# Antibody mutations against the sulfur carrier protein ThiS

The target is ThiS from Thiomicrorhabdus: MNIIVNQQTLSFEHKVNMPKVIEEGKFIPPYAVLLNDEFLPKSQYQDTWLKENDKVEIVGAIQGG

The starting antibody Fv, with heavy (H:) and light (L:) chains each numbered sequentially: VH: EVQLVQSGAEVKKPGSSVKVSCKASGGSFSNYVISWVRQAPGQGLEWMGGIIPLLGDTAYAQKFQGRVTITADESTSTAYMELSSLRSEDTAVYYCARAINYDDLLDIWGQGTLVTVSS VL: NFMLTQPHSVSESPGKTVTISCTRSSGSIGSNFIYWYQQRPGSAPTTVIYRNTQRPSGVPDRFSGSIDSSSNSASLTISGLKTEDEADYYCQSVDIDTISIVFGGGTKLTVL

The two are predicted to dock like this:
């Protein structure tokens, strides 16, 4: 499954939710999340499961690396 | 083409405050961090702080903590920087600049706002 | 908290090569990306190098960036110097512990 995160493609072998996408990208808070151009509140991260070619934007973060 | 357009030059007395505006035109700033950077005459660039407009979250350089307030108005695509208790050493050009993240490129800069503090 | 130290000035003749250093005072230079900005008098800074080594569109390939872990420094190298390269140059990084943008002190490049 391919997810677009900050205009880069991340690939996952299995079903993933928003916390897993954030963890894989090594994003450090604070940040805002947009899923397909819509603001995603932090309270919904755990229950938000990603689909093929979902667009995720992580705004304001520091990325480890 | 996205531009950051800043308010005009100001002359201030010691002990007063200044509020500089930074308006995005030709695009959105809601998906960006807006940073404020100043440059005293003949001196280098100095980061003052920034804001994530989507959250209202701010970060401030330790040197300016307690004197600087950064805000944003999403409806007008405008960020503001207010510096209080002005001193002569606060005379500088004040820039706003944007980036996707704090650890990313400051890709668009405003034209700068000269603030002169003199008695 | 760390500082980025640059030479105050460098000079070189047209057609030659100059290197501007940016040394990190504590922690590893490789921990966070280095950005390089050019500033001409009376103008806002513009980007010449991002993410250590990358050139934005429109920046000539005679501009290059590098990282040297052994000296804990980044470098901006300008080959084939032209008179229009005369400007101030700043390196920049981020301190992730304090969420602070850190600029180097700046280097004035003179092309003689």
């Amino acid at each position: 499954m391919n997810i677009i995160v900050n205009q880069q493609t991340l690939s996952f072998e299995h079903k993933v939710n928003m916390p897993k996408v954030i963890e894989e990208g090594k994003f450090i808070p604070p940040y805002a999340v947009l899923l397909n151009d819509e603001f995603l509140p932090k309270s919904q991260y755990q229950d938000t499961w990603l689909k093929e070619n979902d667009k995720v934007e992580i705004v304001g973060a520091i990325q480890g690396g | 083409e996205v531009q950051l357009v800043q308010s005009g030059a100001e002359v201030k007395k010691p002990g007063s405050s200044v509020k500089v505006s930074c308006k995005a035109s030709g695009g959105s700033f809601s998906n960006y961090v807006i940073s404020w950077v100043r440059q005293a005459p003949g001196q280098g660039l100095e980061w003052m702080g920034g804001i994530i407009p989507l959250l209202g979250d701010t970060a401030y350089a330790q040197k300016f903590q307690g004197r600087v307030t950064i805000t944003a108005d999403e409806s007008t695509s405008t960020a503001y920087m207010e510096l209080s208790s002005l001193r002569s050493e606060d005379t500088a050009v004040y820039y706003c600049a944007r980036a996707i993240n704090y650890d990313d490129l400051l890709d668009i800069w405003g034209q700068g706002t000269l603030v002169t503090v003199s008695s | 908290n760390f500082m980025l130290t640059q030479p105050h000035s460098v000079s070189e003749s047209p057609g030659k090569t100059v290197t501007i250093s940016c040394t990190r005072s504590s922690g590893s230079i490789g921990s966070n990306f280095i950005y390089w900005y050019q500033q001409r008098p009376g103008s806002a800074p513009t980007t010449v190098i991002y993410r250590n080594t990358q050139r934005p569109s429109g920046v000539p390939d005679r501009f290059s960036g590098s990282i040297d872990s052994s000296s804990n420094s980044a470098s901006l190298t300008i080959s084939g110097l032209k008179t229009e390269d005369e400007a101030d140059y700043y390196c920049q990084s981020v301190d992730i512990d304090t969420i602070s943008i850190v600029f180097g002190g700046g280097t004035k490049l003179t092309v003689l």

All structures and outcomes here are computed predictions, and none comes from an experiment.

## H:p.Asn101Leu and L:p.Phe33Asn

The starting antibody cannot be placed reliably on ThiS, so H:Asn101 in CDR-H3 and L:Phe33 in CDR-L1 have no contacts to describe. What happens when they become leucine and asparagine, respectively?

Result: Computed binding goes up sharply, and this candidate becomes the working design. L:Asn33 rests against target Gly65 and hydrogen-bonds to its backbone, partly through its own backbone. H:Leu101 makes no lasting target contact. A small polar residue plausibly suits the target's exposed tail, but neither mutation can be credited separately.

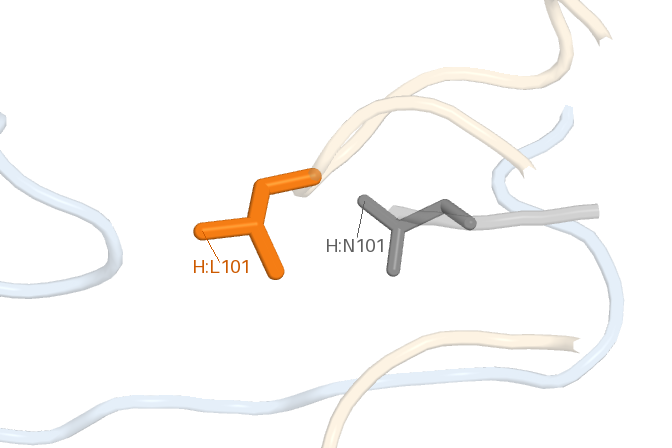
H:p.Asn101Leu, with the old binder laid onto the new pose, the old side chain gray and the new one orange; target residues, blue in close-ups, are too distant to appear here. Dashes in these pictures mark polar contacts in a single prediction; only those that persist from model to model count as bonds in the text.

## H:p.Asp57Met

H:Asp57 in CDR-H2 lies against target Pro30. Would a hydrophobic methionine make a better neighbor for that ring?

Result: Predicted affinity decreases steeply, so aspartate stays. The candidate has no dependable pose, which leaves the cause unclear, though a short polar side chain may fit this spot more easily.

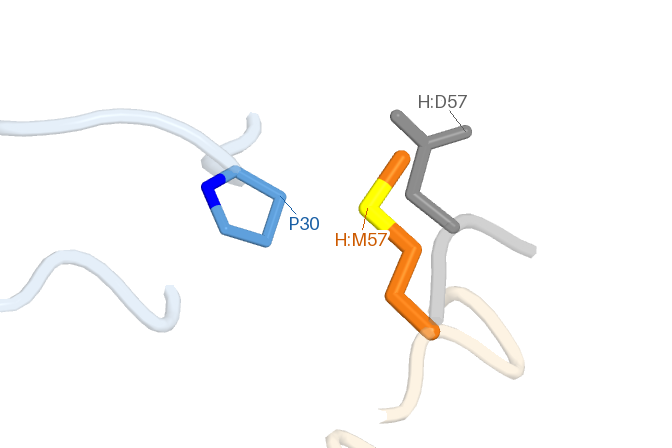
H:p.Asp57Met beside target Pro30.

## H:p.Ile52Val

H:Ile52 in CDR-H2 contacts target Tyr31, Val59, Gly60 and Ala61. How does valine, with the same branching and one carbon fewer, compare?

Result: The mutation is predicted to be strongly deleterious and is dropped. No convincing arrangement of the complex emerges. Isoleucine's extra carbon may be needed to fill the space over target Gly60, which has no side chain.

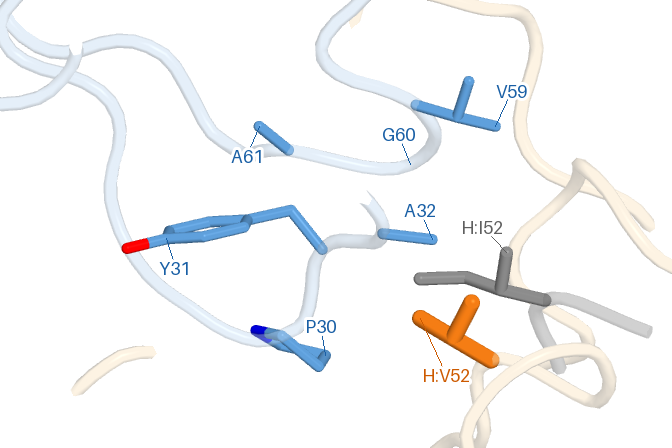
H:p.Ile52Val among target Pro30 to Ala32 and Val59 to Ala61.

## H:p.Asn31Lys

H:Asn31 in CDR-H1 only grazes target Glu57 and Val59. What does a longer, positively charged lysine do here?

Result: Predicted affinity increases, and lysine joins the working design. It forms a salt bridge with Glu57, on a target strand. Its reach and complementary charge probably account for the gain.

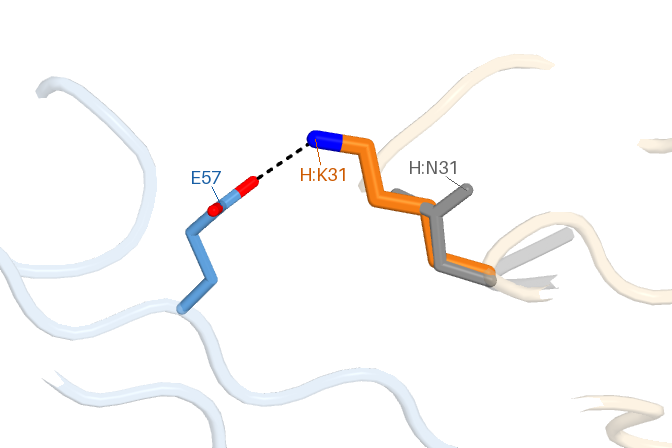
H:p.Asn31Lys with target Glu57.

## H:p.Leu55Val

H:Leu55 in CDR-H2 sits on a hydrophobic patch formed by target Ala32 and Phe39. Does shortening it to valine matter?

Result: Computed binding goes up by a wide margin, and the mutation is carried forward. H:Val55 keeps the same partners. Elsewhere, H:Lys31 gains contact with target Leu34, while L:Val94 leaves target Gly64. The compact side chain may let the heavy chain settle more comfortably, although the contacts alone do not explain so large a gain.

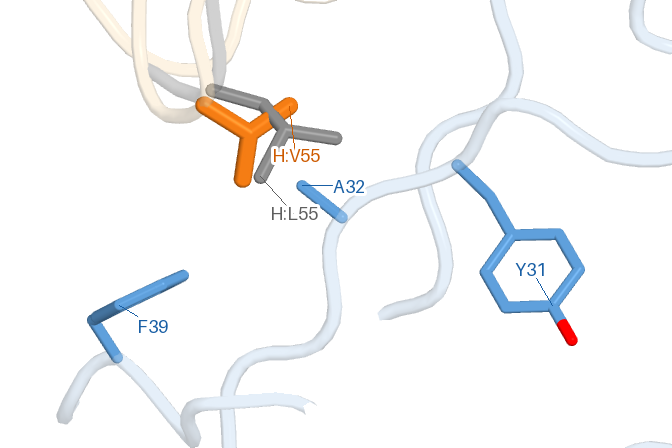
H:p.Leu55Val near target Tyr31, Ala32 and Phe39.

## H:p.Lys31Asn and H:p.Asp57Thr

H:Lys31 touches target Leu34 and pairs with target Glu57, while H:Asp57 meets target Pro30. What follows when the first returns to asparagine and the second becomes threonine?

Result: Together they are predicted to be highly deleterious, and neither is kept. H:Thr57 still meets Pro30, but H:Asn31 merely brushes target Leu34 and Val59. The missing salt bridge likely contributes, given the earlier comparison at this position; threonine's share is unknown.

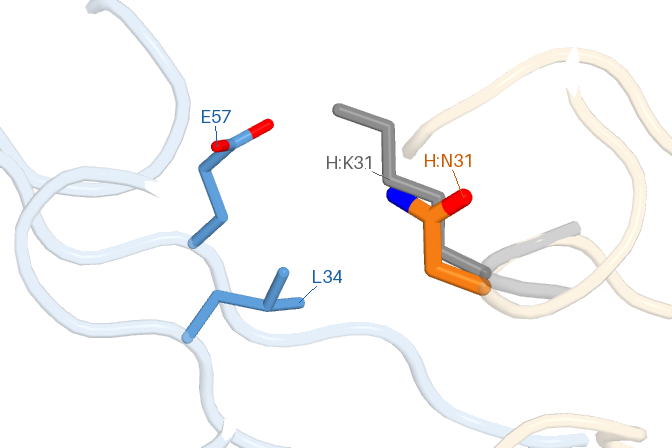
H:p.Lys31Asn with target Leu34 and Glu57.

## H:p.Tyr102His

H:Tyr102 in CDR-H3 lies against target Asn6, Gln7 and Glu57, and hydrogen-bonds to that glutamate. Can histidine's smaller polar ring do the same job?

Result: Predicted affinity decreases, so tyrosine remains. H:His102 touches Asn6 and Glu57 but loses Gln7, and its hydrogen bond goes to Asn6. H:Lys31 also loses target Leu34, while H:Ile52 gains target Val59 and L:Val94 gains target Gly64. Tyrosine's longer reach and its bond to Glu57 seem to be worth more than these replacements.

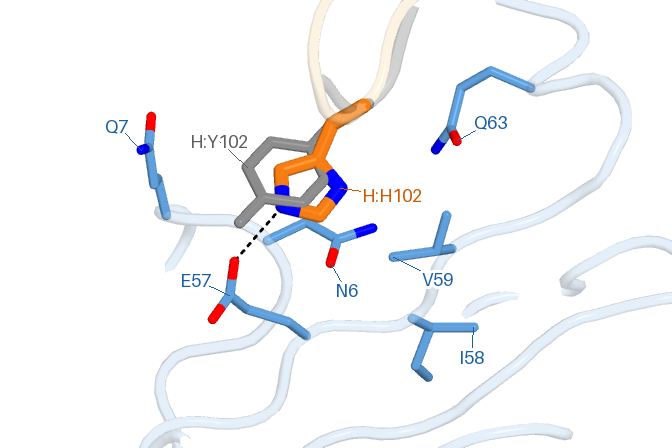
H:p.Tyr102His with target Asn6, Gln7, Glu57 to Val59, and Gln63.

## H:p.Val33Leu

H:Val33 in CDR-H1 rests on target Ala61. What is the effect of a larger leucine?

Result: Computed binding goes down sharply, and the working design keeps valine. H:Leu33 still touches Ala61, and L:Val94 picks up target Gly64, but L:Asn33 loses its packing and hydrogen bonds with target Gly65. Extra bulk on the heavy chain may nudge the target's tail out of position on the light chain.

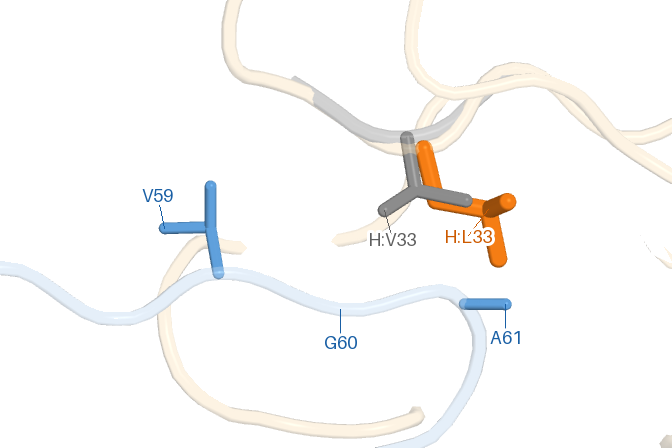
H:p.Val33Leu beside target Val59, Gly60 and Ala61.

## H:p.Ala59Met

H:Ala59 in CDR-H2 hardly reaches target Ala61. How does the candidate fare with a long, flexible methionine there?

Result: This mutation is predicted to be deleterious and is set aside. H:Met59 packs against target Pro30 and Ala61, and L:Val94 gains target Gly64, yet L:Asn33 again lets go of target Gly65. The added packing apparently does not make up for the lost hydrogen bonds at the tail.

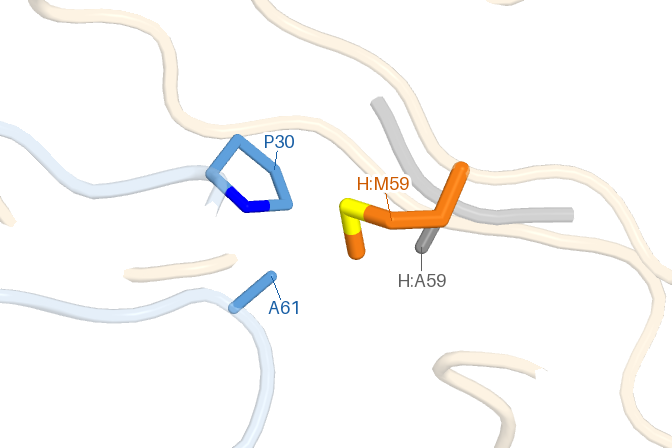
H:p.Ala59Met with target Pro30 and Ala61.

## H:p.Asp104Pro and L:p.Ile99Phe

H:Asp104 in CDR-H3 touches target Gln63 and hydrogen-bonds to the backbone of Gln63 and Gly64. L:Ile99 in CDR-L3 contacts target Ile62. What do proline and phenylalanine make of these positions?

Result: Predicted affinity decreases greatly, leaving the working design unchanged. The pose shifts, with H:Pro104 on Ile62 and L:Phe99 on target Ile28 and Pro29. H:Val33 and H:Ile52 rearrange their contacts, and H:Lys31 loses target Leu34 and its salt bridge. Proline's side chain cannot replace aspartate's hydrogen bonds, which may matter, but either mutation could drive the loss.

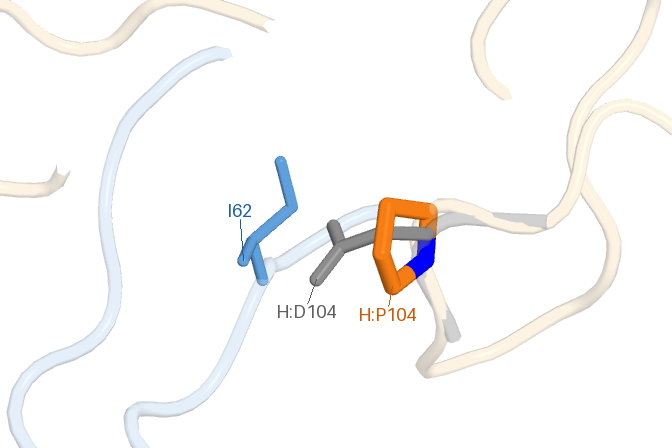
H:p.Asp104Pro near target Ile62, with the old binder laid onto the new pose.

## H:p.Asp104Tyr

Here H:Asp104, the partner of the target backbone at Gln63 and Gly64, changes alone. Can tyrosine, with its hydroxyl group, take over?

Result: Computed binding goes down steeply, and aspartate is retained. The complex cannot be modelled with confidence. A short carboxylate is well suited to accepting hydrogen bonds from backbone amides, and a bulky ring probably cannot reproduce that geometry.

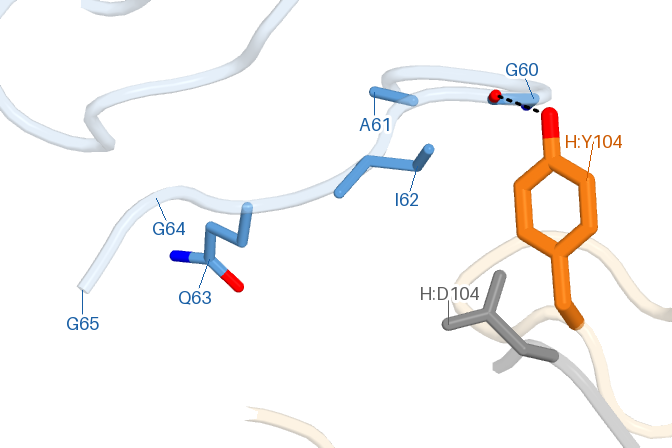
H:p.Asp104Tyr alongside target Gly60 to Gly65.

## L:p.Asn32Arg

L:Asn32 in CDR-L1 hydrogen-bonds to the backbone of target Gly64. Does a long, charged arginine change the picture?

Result: The swap is predicted to be neutral, so the working design keeps asparagine. L:Arg32 also bonds to the Gly64 backbone and adds packing against that residue. Preserving the hydrogen bond may matter more here than size or charge.

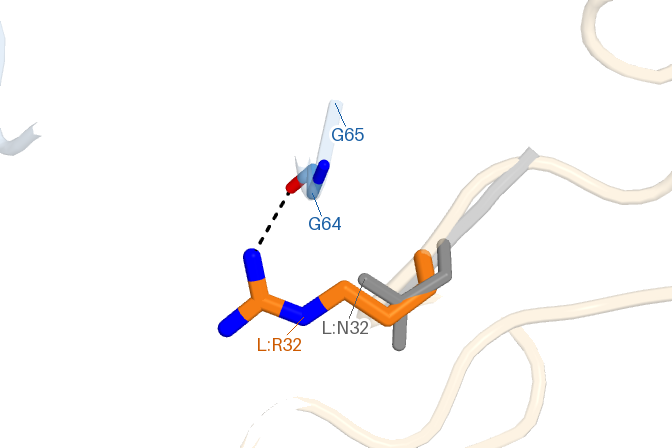
L:p.Asn32Arg with target Gly64 and Gly65.

## H:p.Tyr102Phe and H:p.Asp104Gly

H:Tyr102 hydrogen-bonds to target Glu57, and H:Asp104 to the backbone of target Gln63 and Gly64. What happens with phenylalanine and glycine in their places?

Result: The pair is predicted to be strongly deleterious and is not adopted. H:Phe102 keeps target Asn6 and Gln7 but loses Glu57, and H:Gly104 has no stable partner. H:Val33 and H:Ile52 leave target Ala61, and L:Asn32 loses its bond to Gly64. H:Lys31 gains a salt bridge to target Asp37 but approaches the like-charged target Lys55. Lost hydrogen bonding is a plausible cause, though the effect cannot be divided between the mutations.

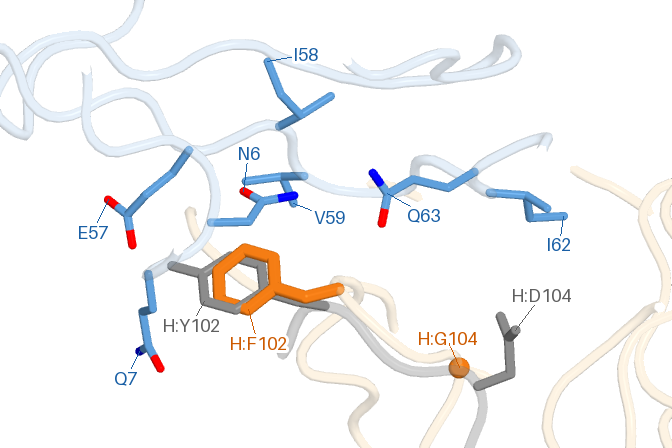
H:p.Tyr102Phe and H:p.Asp104Gly with target Asn6, Gln7, Glu57 to Val59, Ile62 and Gln63.

## H:p.Ile52Tyr

In the working design, H:Ile52 now nestles against target Pro30, Tyr31, Gly60 and Ala61. Would an aromatic side chain suit this surface?

Result: Predicted affinity decreases sharply, and isoleucine stays. No trustworthy pose is found. Since the smaller valine also fares badly, this site appears to need a close match in size and shape.

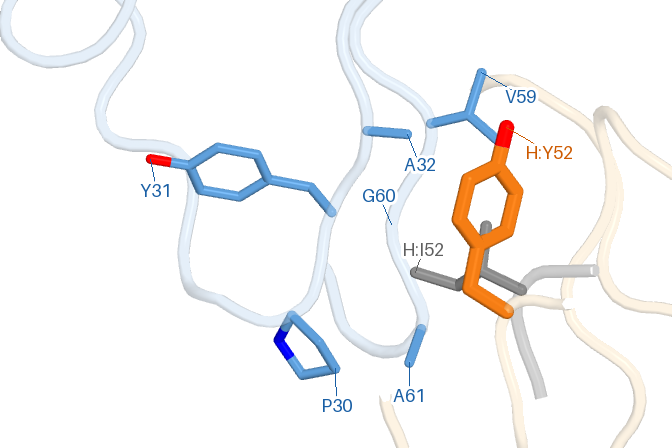
H:p.Ile52Tyr among target Pro30 to Ala32 and Val59 to Ala61.

## H:p.Tyr102Leu

H:Tyr102 combines packing against target Asn6, Gln7 and Glu57 with a hydrogen bond to Glu57. How does a purely hydrophobic leucine compare?

Result: Computed binding goes down a long way, so tyrosine is kept. H:Leu102 touches the same residues plus target Val59, without the hydrogen bond. H:Leu101 and L:Ile99 gain packing, but the H:Lys31 salt bridge and the L:Asn33 hydrogen bonds to target Gly65 disappear. Every replacement tried for H:Tyr102 loses its bond to Glu57, suggesting that the hydroxyl helps hold the interface in register.

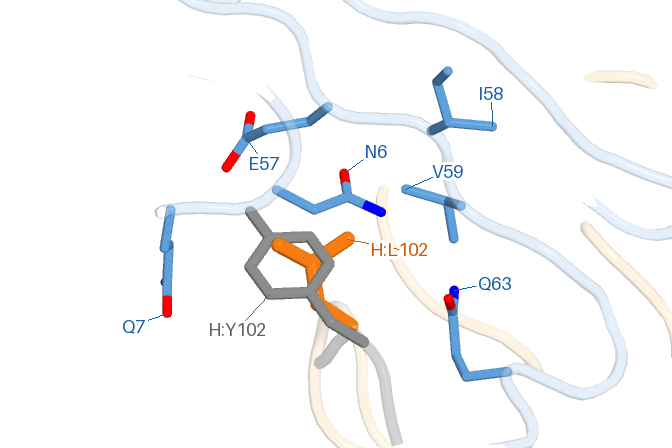
H:p.Tyr102Leu with target Asn6, Gln7, Glu57 to Val59, and Gln63.

## The resulting design

The best candidate overall carries H:p.Asn31Lys, H:p.Leu55Val, H:p.Asn101Leu and L:p.Phe33Asn. Its predicted binding is far stronger than that of the start, and its interface is modelled with confidence.

Its sequence: VH: EVQLVQSGAEVKKPGSSVKVSCKASGGSFSKYVISWVRQAPGQGLEWMGGIIPLVGDTAYAQKFQGRVTITADESTSTAYMELSSLRSEDTAVYYCARAILYDDLLDIWGQGTLVTVSS VL: NFMLTQPHSVSESPGKTVTISCTRSSGSIGSNNIYWYQQRPGSAPTTVIYRNTQRPSGVPDRFSGSIDSSSNSASLTISGLKTEDEADYYCQSVDIDTISIVFGGGTKLTVL

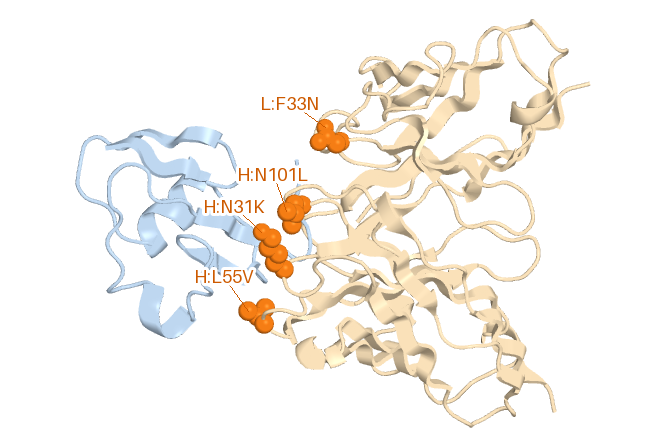
The whole complex, with ThiS pale blue, the antibody pale orange and side chains that differ from the start as orange spheres.

## What ThiS wants from a binder

The predictions favor closely fitted aliphatic side chains over the target's strands and adjoining loops. H:Ile52 covers target Pro30, Tyr31, Gly60 and Ala61, with H:Val33 also on Ala61, while H:Leu54 and a compact H:Val55 meet target Ala32 and Phe39. L:Val94, L:Ile99 and L:Ile101 gather around target Ile62, and L:Ile96 meets target Ile28, though no candidate tests these light-chain positions alone.

They also favor specific polar partners. Target Glu57 takes a positive charge from H:Lys31 and a hydrogen bond from H:Tyr102. The target's tail, Gln63 to Gly65, offers its backbone to H:Asp104, L:Asn32 and L:Asn33, with arginine tolerated in place of L:Asn32.

The predictions argue against resizing H:Ile52, enlarging H:Val33 or H:Ala59, swapping H:Asp57 for methionine, and replacing H:Tyr102 or H:Asp104. Across these candidates, extra packing does not pay when it comes at the cost of polar contacts with target Glu57 or the tail.